Fitting an antibody Fv to a putative quinol monooxygenase from Sphingomonas

This site posed a problem of mixed chemistry: small alanines, a proline and other nonpolar side chains lay among acidic and basic residues, across helices, loops and strands. A binder had to cover the greasy spots while accommodating the charges beside them. All structures and binding outcomes here came from prediction rather than measurement.

Target: MPVKIVAFLTPKPGREADLDTAVRAAVAGARTEPGNLRYDAWREKDGVRIVIDELYVDHDAVEAHRNAAHYIAFRGAAGDLLAGPPEVTVVEEIDVVA

Starting Fv: VH: EVQLQQSGAELVKPGASVKLSCTSSGFSITYAEIQWVKQRPEEGLEWIGRIKPYRSIIKYDPKFQGKATITVDTSSNTAYLQLNSLTSEDTALYYCTRSEYKKYKLKEYWGQGTLVTVSA VL: DIQMTQSPASLSASVGETVTITCRASGNIYFVISWFQQKQGKSPQLLVYSASLLADGVPSRFSGSGSGTQYSLKINSLQPEDFGTYYCQHIGENSATFGGGTKLEIK

A model of the two together, with the target as the first chain:
């Protein structure tokens, strides 16, 4: 069963461009994962947060993502860029287009 | 048990086309990543391209643009590689692959390969 | 796109020796590299993925390492069954590339 995740990343003031750069690398890395179906980054229109829209084939794919070396490197680099922990929400389907 | 069963060897004339198949047992290929790989005699592995059926994302190595066409039929759990305008340079073994995670470890499956021989 | 340069192209070693095979990427690949072994007449088999993670059933004498643009596969205490050809591969977002291969011959 596919797993849907939405994450919100809040940059430290003055670190917005650095976070954008780190997120672009994370997006590229995530999309190489066999079990990843979507990893898209969005910016709040009237804010500074980055929203990550993720979809995985199953829970094993999510765990593989969390243990991937490229993701661990991103998380390490992002620690200095984020104002607080990422807000991560696992969600269930109500009505979606495939 | 996932297994990839590739179609049989092909002997073809220059200028012809051929369509190779790769049928997967086990889970649906809808959420899989399928790759095609070429290996000429005495040469290394060359990536041809890949397909992610769920998003209909197909990517080709530039050397295979126009030469190769990758398609899939999810109802038969089968991926296809079509090769056009065959020349002697297309004589090779062609592999399909499929990757999945099982118990947090990557499992990668390779077909047995299909030999295509282009002879004048 | 990313180019992969694998070295050496061929290598001879004795049983019990340790060998290292290297792949250099034309840009940062962020650990997205796999290593394969191909024995003659057989399909390639995955040895290492994500730079350093062993595939199921692969002996612990195989190890992968590296970061940035340079990655290595190390084989400790070579066994007779280790001869064959080794390839690295990077699969990127828009393309993928195999290294040129390393033919390992056991003396």
């Amino acid at each position: 069963m596919p797993v849907k995740i939405v994450a919100f990343l809040t940059p430290k003031p003055g670190r917005e461009a650095d976070l954008d750069t780190a997120v672009r690398a994370a997006v590229a890395g995530a999309r190489t994962e066999p079990g990843n179906l979507r990893y898209d980054a969005w910016r709040e229109k009237d804010g500074v947060r980055i929203v990550i829209d993720e979809l995985y084939v199953d829970h094993d794919a999510v765990e593989a993502h969390r243990n991937a070396a490229h993701y661990i490197a991103f998380r390490g680099a992002a620690g200095d860029l984020l104002a607080g922990p990422p807000e991560v929400t696992v969600v269930e389907e109500i009505d979606v287009v495939a | 048990e996932v297994q990839l069963q590739q179609s049989g060897a092909e002997l073809v004339k220059p200028g012809a086309s051929v369509k190779l198949s790769c049928t997967s047992s086990g889970f649906s290929i809808t959420y899989a990543e399928i790759q095609w790989v070429k290996q000429r005699p005495e040469e290394g592995l060359e990536w041809i391209g890949r397909i992610k059926p769920y998003r209909s994302i197909i990517k080709y190595d530039p050397k295979f643009q126009g030469k190769a066409t990758i398609t899939v039929d999810t109802s038969s759990n089968t991926a296809y590689l079509q090769l056009n305008s065959l020349t002697s340079e297309d004589t090779a073994l062609y592999y399909c692959t499929r990757s999945e995670y099982k118990k947090y470890k990557l499992k990668e499956y390779w077909g047995q390969g299909t030999l295509v021989t282009v002879s004048a | 796109d990313i180019q992969m340069t694998q070295s050496p192209a061929s290598l001879s070693a004795s049983v019990g020796e340790t060998v290292t095979i290297t792949c250099r990427a034309s840009g940062n690949i962020y650990f997205v590299i796999s290593w394969f072994q191909q024995k003659q007449g057989k399909s390639p088999q995955l040895l290492v993925y994500s730079a350093s993670l062993l595939a199921d059933g692969v002996p612990s004498r195989f190890s992968g390492s590296g970061s940035g643009t340079q990655y290595s596969l190390k084989i400790n205490s070579l066994q007779p069954e280790d001869f064959g050809t080794y390839y690295c591969q990077h699969i990127g977002e828009n393309s993928a590339t195999f290294g040129g291969g390393t033919k390992l011959e056991i003396k």

H: and L: mark the binder's heavy and light chains, and unprefixed residues belong to the target. Numbering runs sequentially along each chain, without an antibody scheme.

Variant 1. L:F31Q replaced a ring resting on A69 and A73, and L:I91F a side chain grazing T32. Relative to the starting design, the pair made a poorer predicted binder. No reliable pose emerged. Glutamine may have been too polar for the alanines, but the added bulk at L:91 could also have hurt.

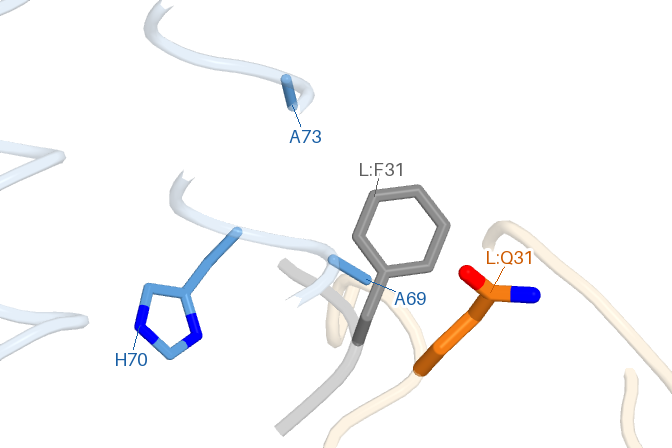
L:F31Q near A69, H70 and A73, with the old side chain gray, the new one orange and target residues blue. Here and below, any dashes link polar atoms that lie close in one sampled model; the text counts only contacts that most of the models share.

Variant 2. H:E33V changed a residue lying against P34, while H:R55E reversed a positive charge close to R38. Against the starting design, the computed outcome was strongly negative for binding. The complex could not be placed with confidence. Turning a repulsion into a possible salt bridge looked attractive on paper, but the accompanying substitution obscured its effect.

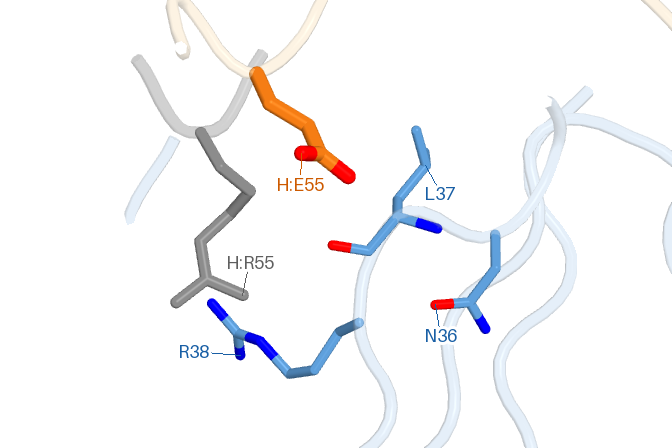
H:R55E near N36, L37 and R38.

Variant 3. H:R55W alone exchanged that arginine near R38 for a neutral indole. This variant was predicted to be a much worse binder than the starting design. It had no dependable pose, so removing the like charge was not enough. Arginine's long, flexible chain may have fitted where a rigid ring could not.

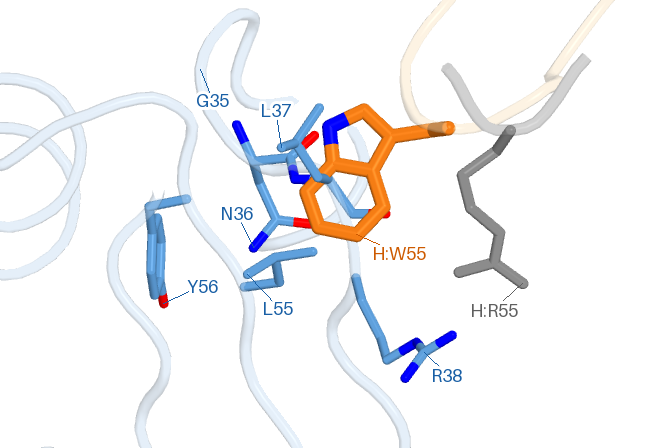
H:R55W, laid onto the earlier design's pose, near G35, N36, L37, R38, L55 and Y56.

Variant 4. L:Y30W enlarged the ring on A25, and L:G92L added a side chain where glycine brushed T32. The binder carrying both was a weaker predicted hit than the starting design. Its placement was uncertain. Either substitution could have crowded the helix bearing A25 and T32, and losing glycine might have strained CDR-L3.

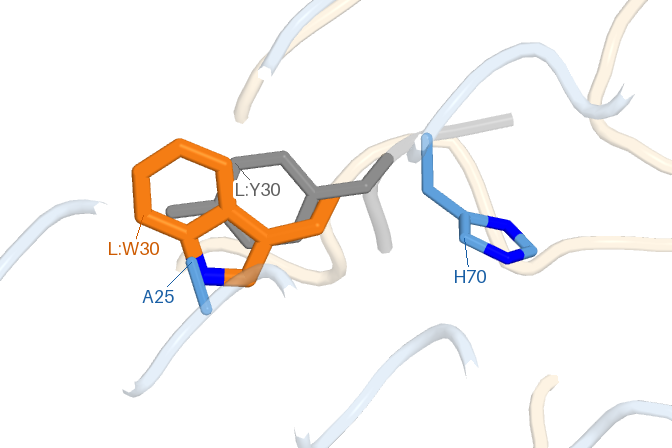
L:Y30W near A25 and H70.

Variant 5. H:K52M removed an amine lightly touching R31, E33 and N36, and L:S50A removed a hydroxyl at the edge of A69. This version of the starting design was modelled as a weaker binder. No convincing pose was found. Both substitutions deleted hydrogen-bond donors, suggesting that at least one of these faint polar contacts mattered.

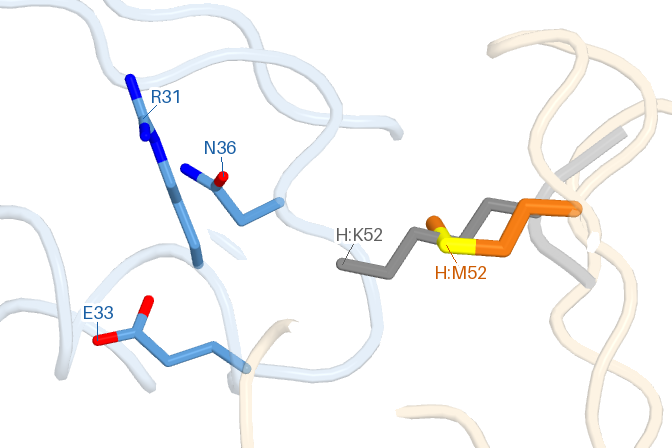
H:K52M near R31, E33 and N36.

Variant 6. H:K52V shortened the same lysine, H:Y104N replaced a ring against E63, and L:V32T put a hydroxyl where valine met T32 and H70. Once these were made, the predicted interaction was undermined. The pose was unresolved, and the cost of losing the amine could not be separated from that of making the other positions more polar.

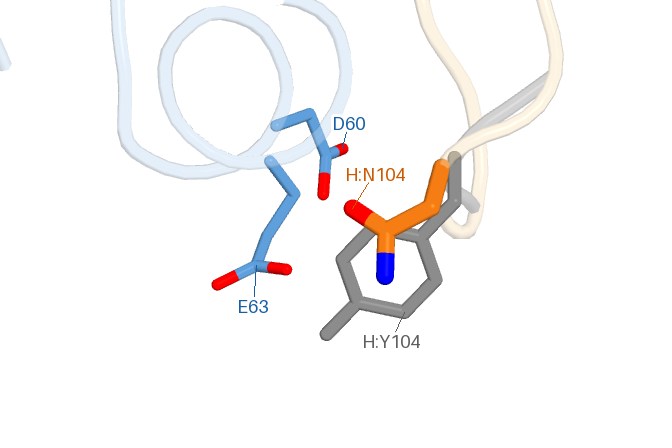
H:Y104N near D60 and E63.

Variant 7. L:A51N altered a CDR-L2 residue with no consistent target contact. Relative to the starting design, it made a better predicted binder, and was carried forward. The asparagine made no consistent contact either, but neighbouring L:S50 gained a hydrogen bond to the A69 backbone. The benefit was probably indirect, through the shape of the loop.

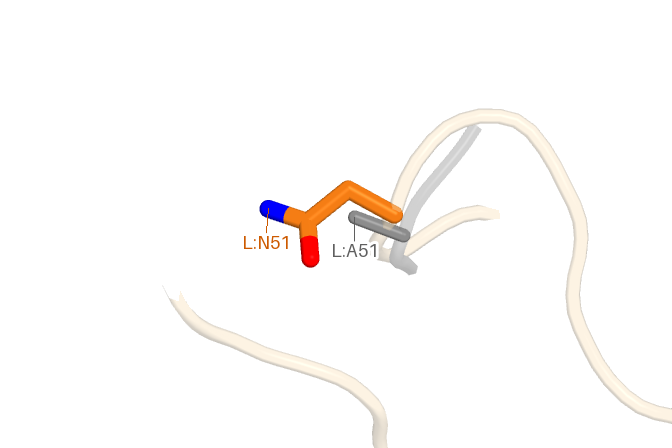
L:A51N, with no target residue close enough to draw.

Variant 8. H:R50E reversed a charge grazing R31, H:I57M replaced a side chain on L37, and L:Y30L removed the ring on A25. Against the best design so far, the computed outcome was roughly flat, and the set was not kept. H:E50 and H:M57 lacked steady contacts, and L:L30 only skimmed A25 and H70. H:E33 gained a hydrogen bond to the G35 backbone, H:Y54 reached L55, and H:L106 settled against P34. However, H:K52 lost the hydrogen bonds it had by then formed to the E33 and N36 backbone, so gains and losses may have cancelled.

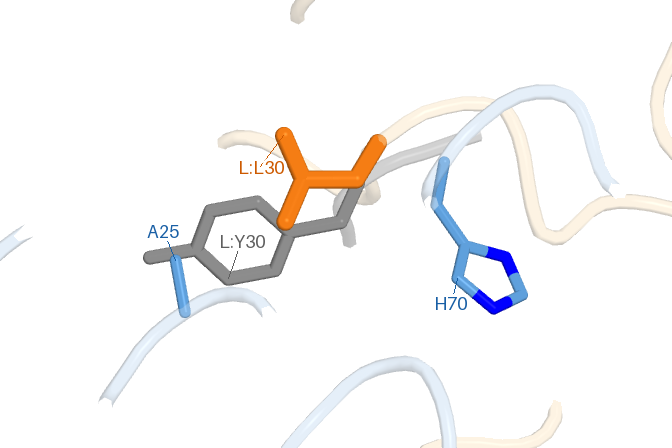
L:Y30L near A25 and H70.

Variant 9. H:E33M changed the residue on P34, H:R50Y the one brushing R31, and L:S50L the serine bonded to the A69 backbone. The variant was expected to bind far worse than the best design so far. No trustworthy pose remained. Leucine could not supply serine's side-chain hydrogen bond, a plausible cost, although the heavy-chain substitutions may have contributed.

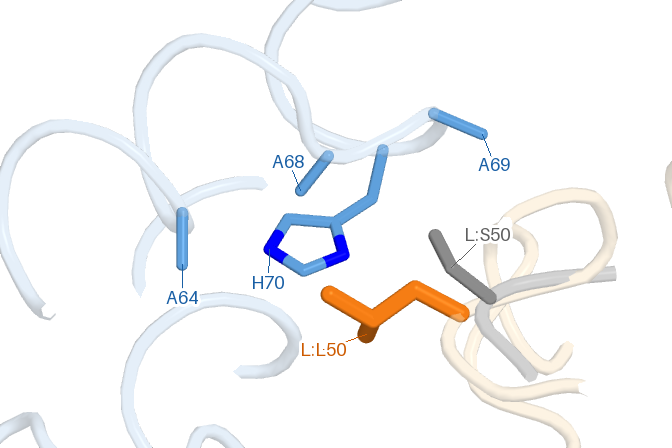
L:S50L near A64, A68, A69 and H70.

Variant 10. H:Y31W enlarged a ring on P2 and V57, H:R55S shortened the arginine near R38, and H:Y101D replaced a ring spanning P34, D60 and A64. This binder was a much weaker predicted hit than the best design so far. It could not be positioned reliably. Aspartate beside D60 might have been repelled, though the other substitutions were also suspects.

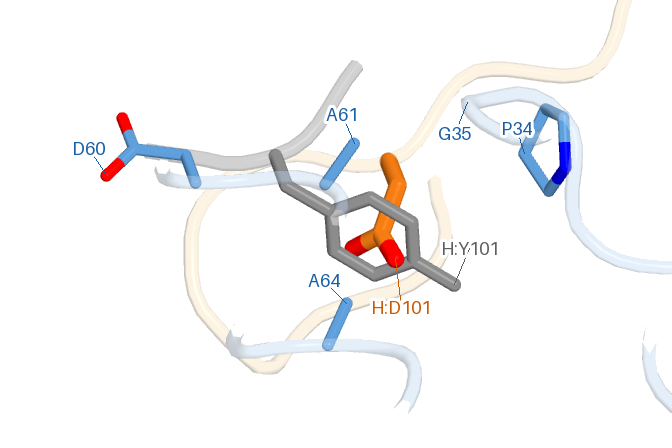
H:Y101D near P34, G35, D60, A61 and A64.

Variant 11. H:L106G stripped away a side chain that only grazed P34. As a variant of the best design so far, it was a far weaker binder in the model. The pose became uncertain. So faint a contact hardly explained the loss, and leucine may instead have braced CDR-H3, which glycine would loosen.

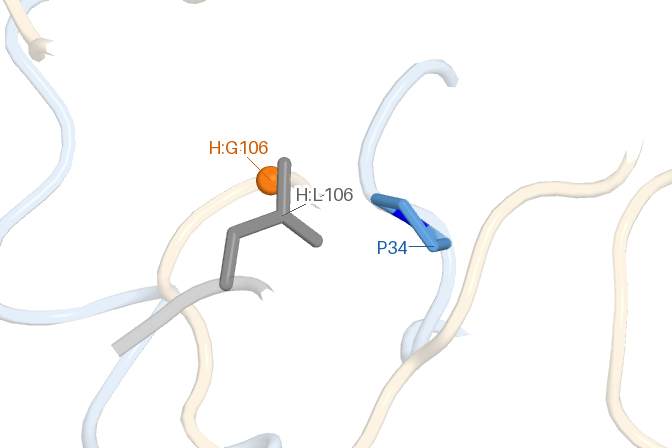
H:L106G near P34.

Variant 12. H:L106Y put a larger ring in place of the same leucine at the edge of P34. With it, the predicted interaction was weakened. Tyrosine did press against P34, so closer contact was no guarantee of improvement. Taken with the glycine result, this suggested a space best suited to a medium-sized aliphatic side chain.

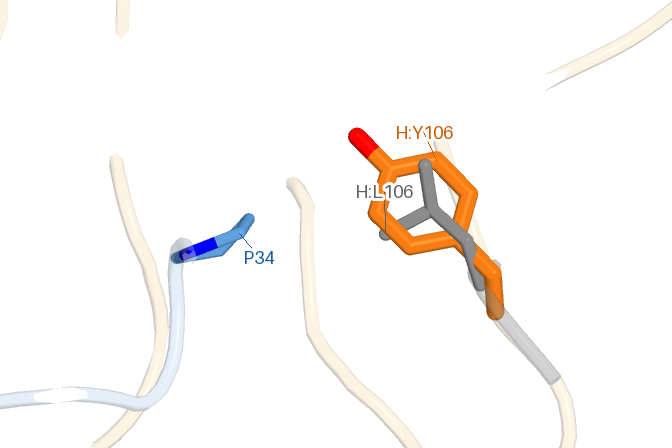
H:L106Y near P34.

Variant 13. H:Y101R introduced a positive charge where tyrosine lay across P34, D60 and A64. Relative to the best design so far, it made a much poorer predicted binder. No credible pose showed a salt bridge to D60. A long, charged side chain may have been hard to bury beside the proline and alanine.

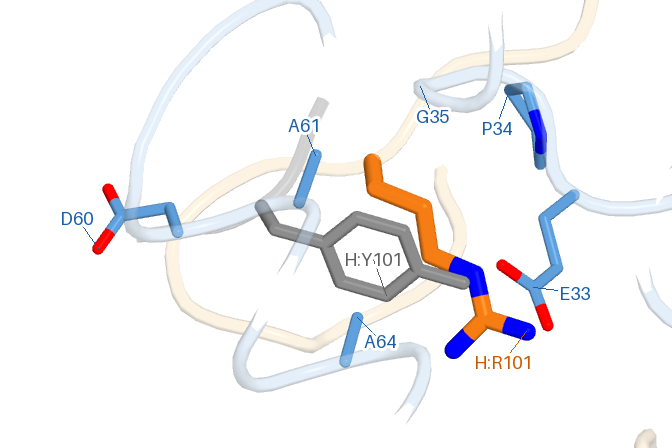
H:Y101R near E33, P34, G35, D60, A61 and A64.

Variant 14. L:Y30F removed the hydroxyl from the ring on A25. Against the best design so far, the computed effect on binding was about neutral, and tyrosine stayed. Phenylalanine rested on A25 as before, implying that the hydroxyl contributed little.

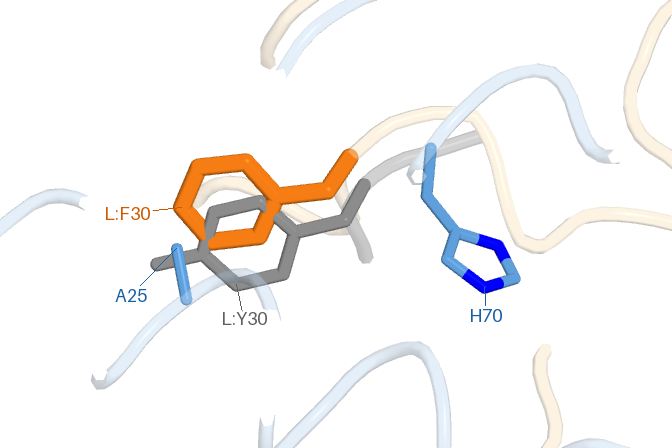
L:Y30F near A25 and H70.

Variant 15. H:Y31L, H:Y101N and H:Y104K replaced tyrosines that touched, respectively, P2 and V57; P34, D60 and A64; and E63. The variant was a better predicted binder than the best design so far, and all three were carried forward. H:L31 kept V57, H:N101 kept D60 and A64, and H:K104 lay against E63. Elsewhere, H:R55 packed against L37 and H:L106 against P34. Slimmer side chains may have let the loops sit closer, and lysine plausibly suited the acidic surroundings, but no substitution could be credited alone.

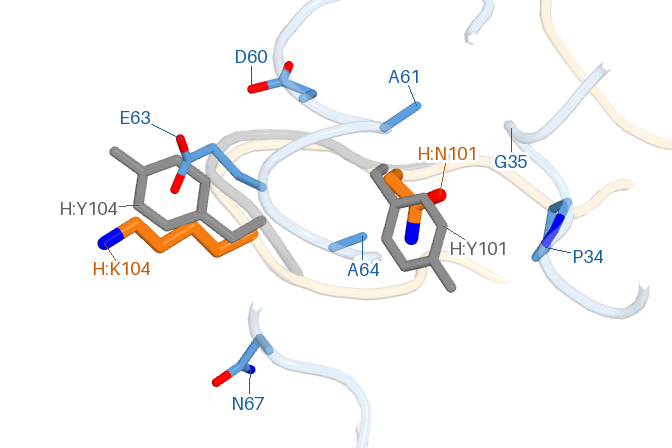
H:Y101N and H:Y104K near P34, G35, D60, A61, E63, A64 and N67.

Variant 16. H:Y54I replaced a ring on P2 and L37, and L:V32L lengthened the side chain on T32 and H70. The binder with both was a much stronger predicted hit than the best design so far, and both were kept. H:I54 retained L37 but let go of P2, while L:L32 met G29 and H70. Leucine may have filled the space left open by the target's glycine, and isoleucine was a natural partner for L37, though their shares of the gain remained unknown.

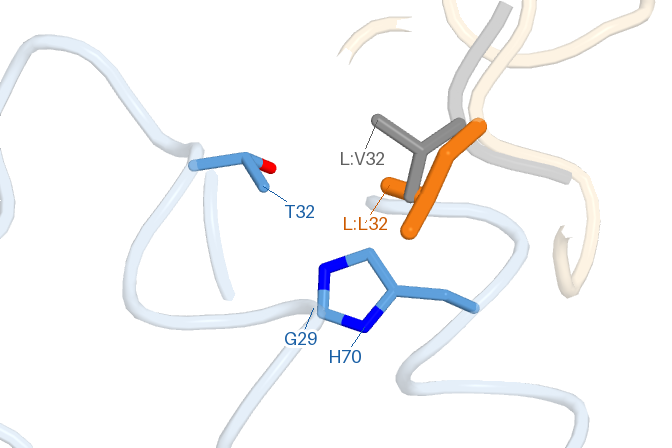
L:V32L near G29, T32 and H70.

Variant 17. L:Y30L, now on its own, replaced the ring on A25. It was predicted to be about as effective a binder as the best design so far, and was not adopted. Leucine only brushed A25 and H70, suggesting that firm packing here was dispensable.

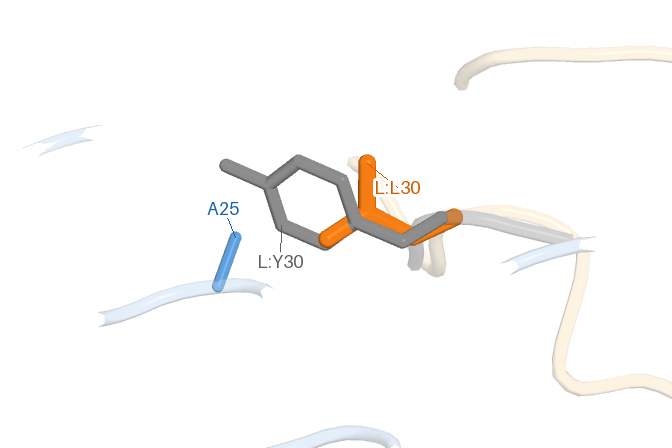
L:Y30L near A25.

Variant 18. H:K102R exchanged one basic residue for another at the fringe of D60. The predicted interaction was essentially preserved, and lysine stayed. Arginine touched D60 just as lightly, consistent with a peripheral position that accepted either cation.

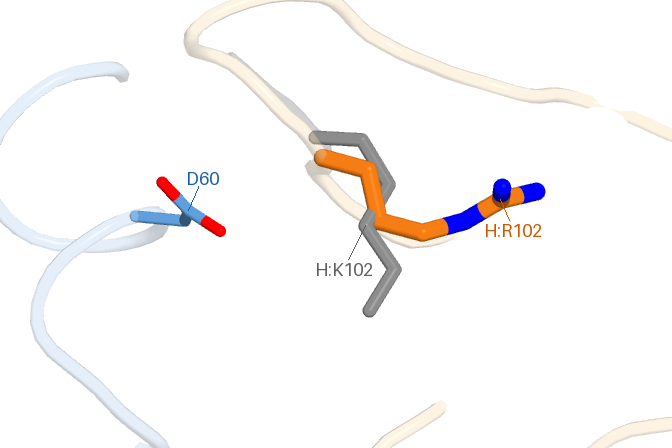
H:K102R near D60.

The best design overall was variant 16, carrying H:Y31L, H:Y54I, H:Y101N, H:Y104K, L:V32L and L:A51N. It was predicted to bind far better than the start, with a confidently modelled interface.

Final Fv: VH: EVQLQQSGAELVKPGASVKLSCTSSGFSITLAEIQWVKQRPEEGLEWIGRIKPIRSIIKYDPKFQGKATITVDTSSNTAYLQLNSLTSEDTALYYCTRSENKKKKLKEYWGQGTLVTVSA VL: DIQMTQSPASLSASVGETVTITCRASGNIYFLISWFQQKQGKSPQLLVYSNSLLADGVPSRFSGSGSGTQYSLKINSLQPEDFGTYYCQHIGENSATFGGGTKLEIK

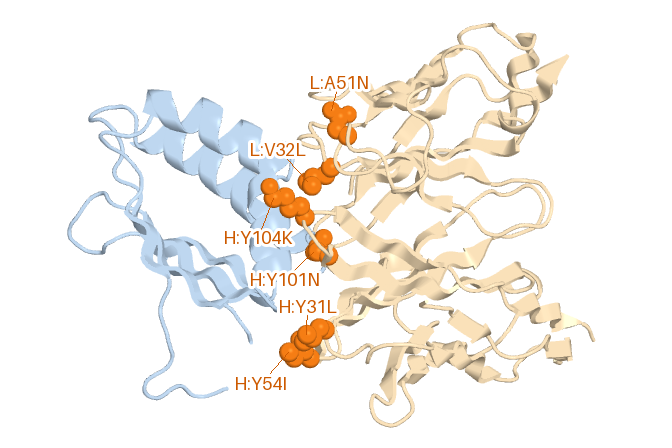
The final complex, with the target pale blue, the binder pale orange and side chains that differ from the start as orange spheres.

The predictions favored nonpolar cover for the target's small or greasy residues: H:L31 on V57, H:I54 and H:I57 on L37, L:F31 on A69 and A73, L:L32 on G29 and H70, and L:I91 on T32. H:E33, H:K52 and H:S99 lay against P34.

Polar anchors completed the modelled interface. H:K52 donated hydrogen bonds to the E33 and N36 backbone, L:S50 bonded to the A69 backbone, apparently helped by L:N51, and L:E93 formed a salt bridge with R31. Neutral H:N101 covered D60 and A64, while the H:K103 backbone bonded to D60. There was latitude at L:30, which accepted tyrosine, phenylalanine or leucine, and at H:102, which took lysine or arginine.

The clearest things to avoid were tryptophan at H:55, arginine at H:101, and glycine or tyrosine at H:106. More tentatively, since other substitutions came along, the predictions discouraged aspartate at H:101 and replacing H:E33, H:K52 or L:S50. They also favored keeping H:R55, whose packing on L37 may have offset the like charge of R38.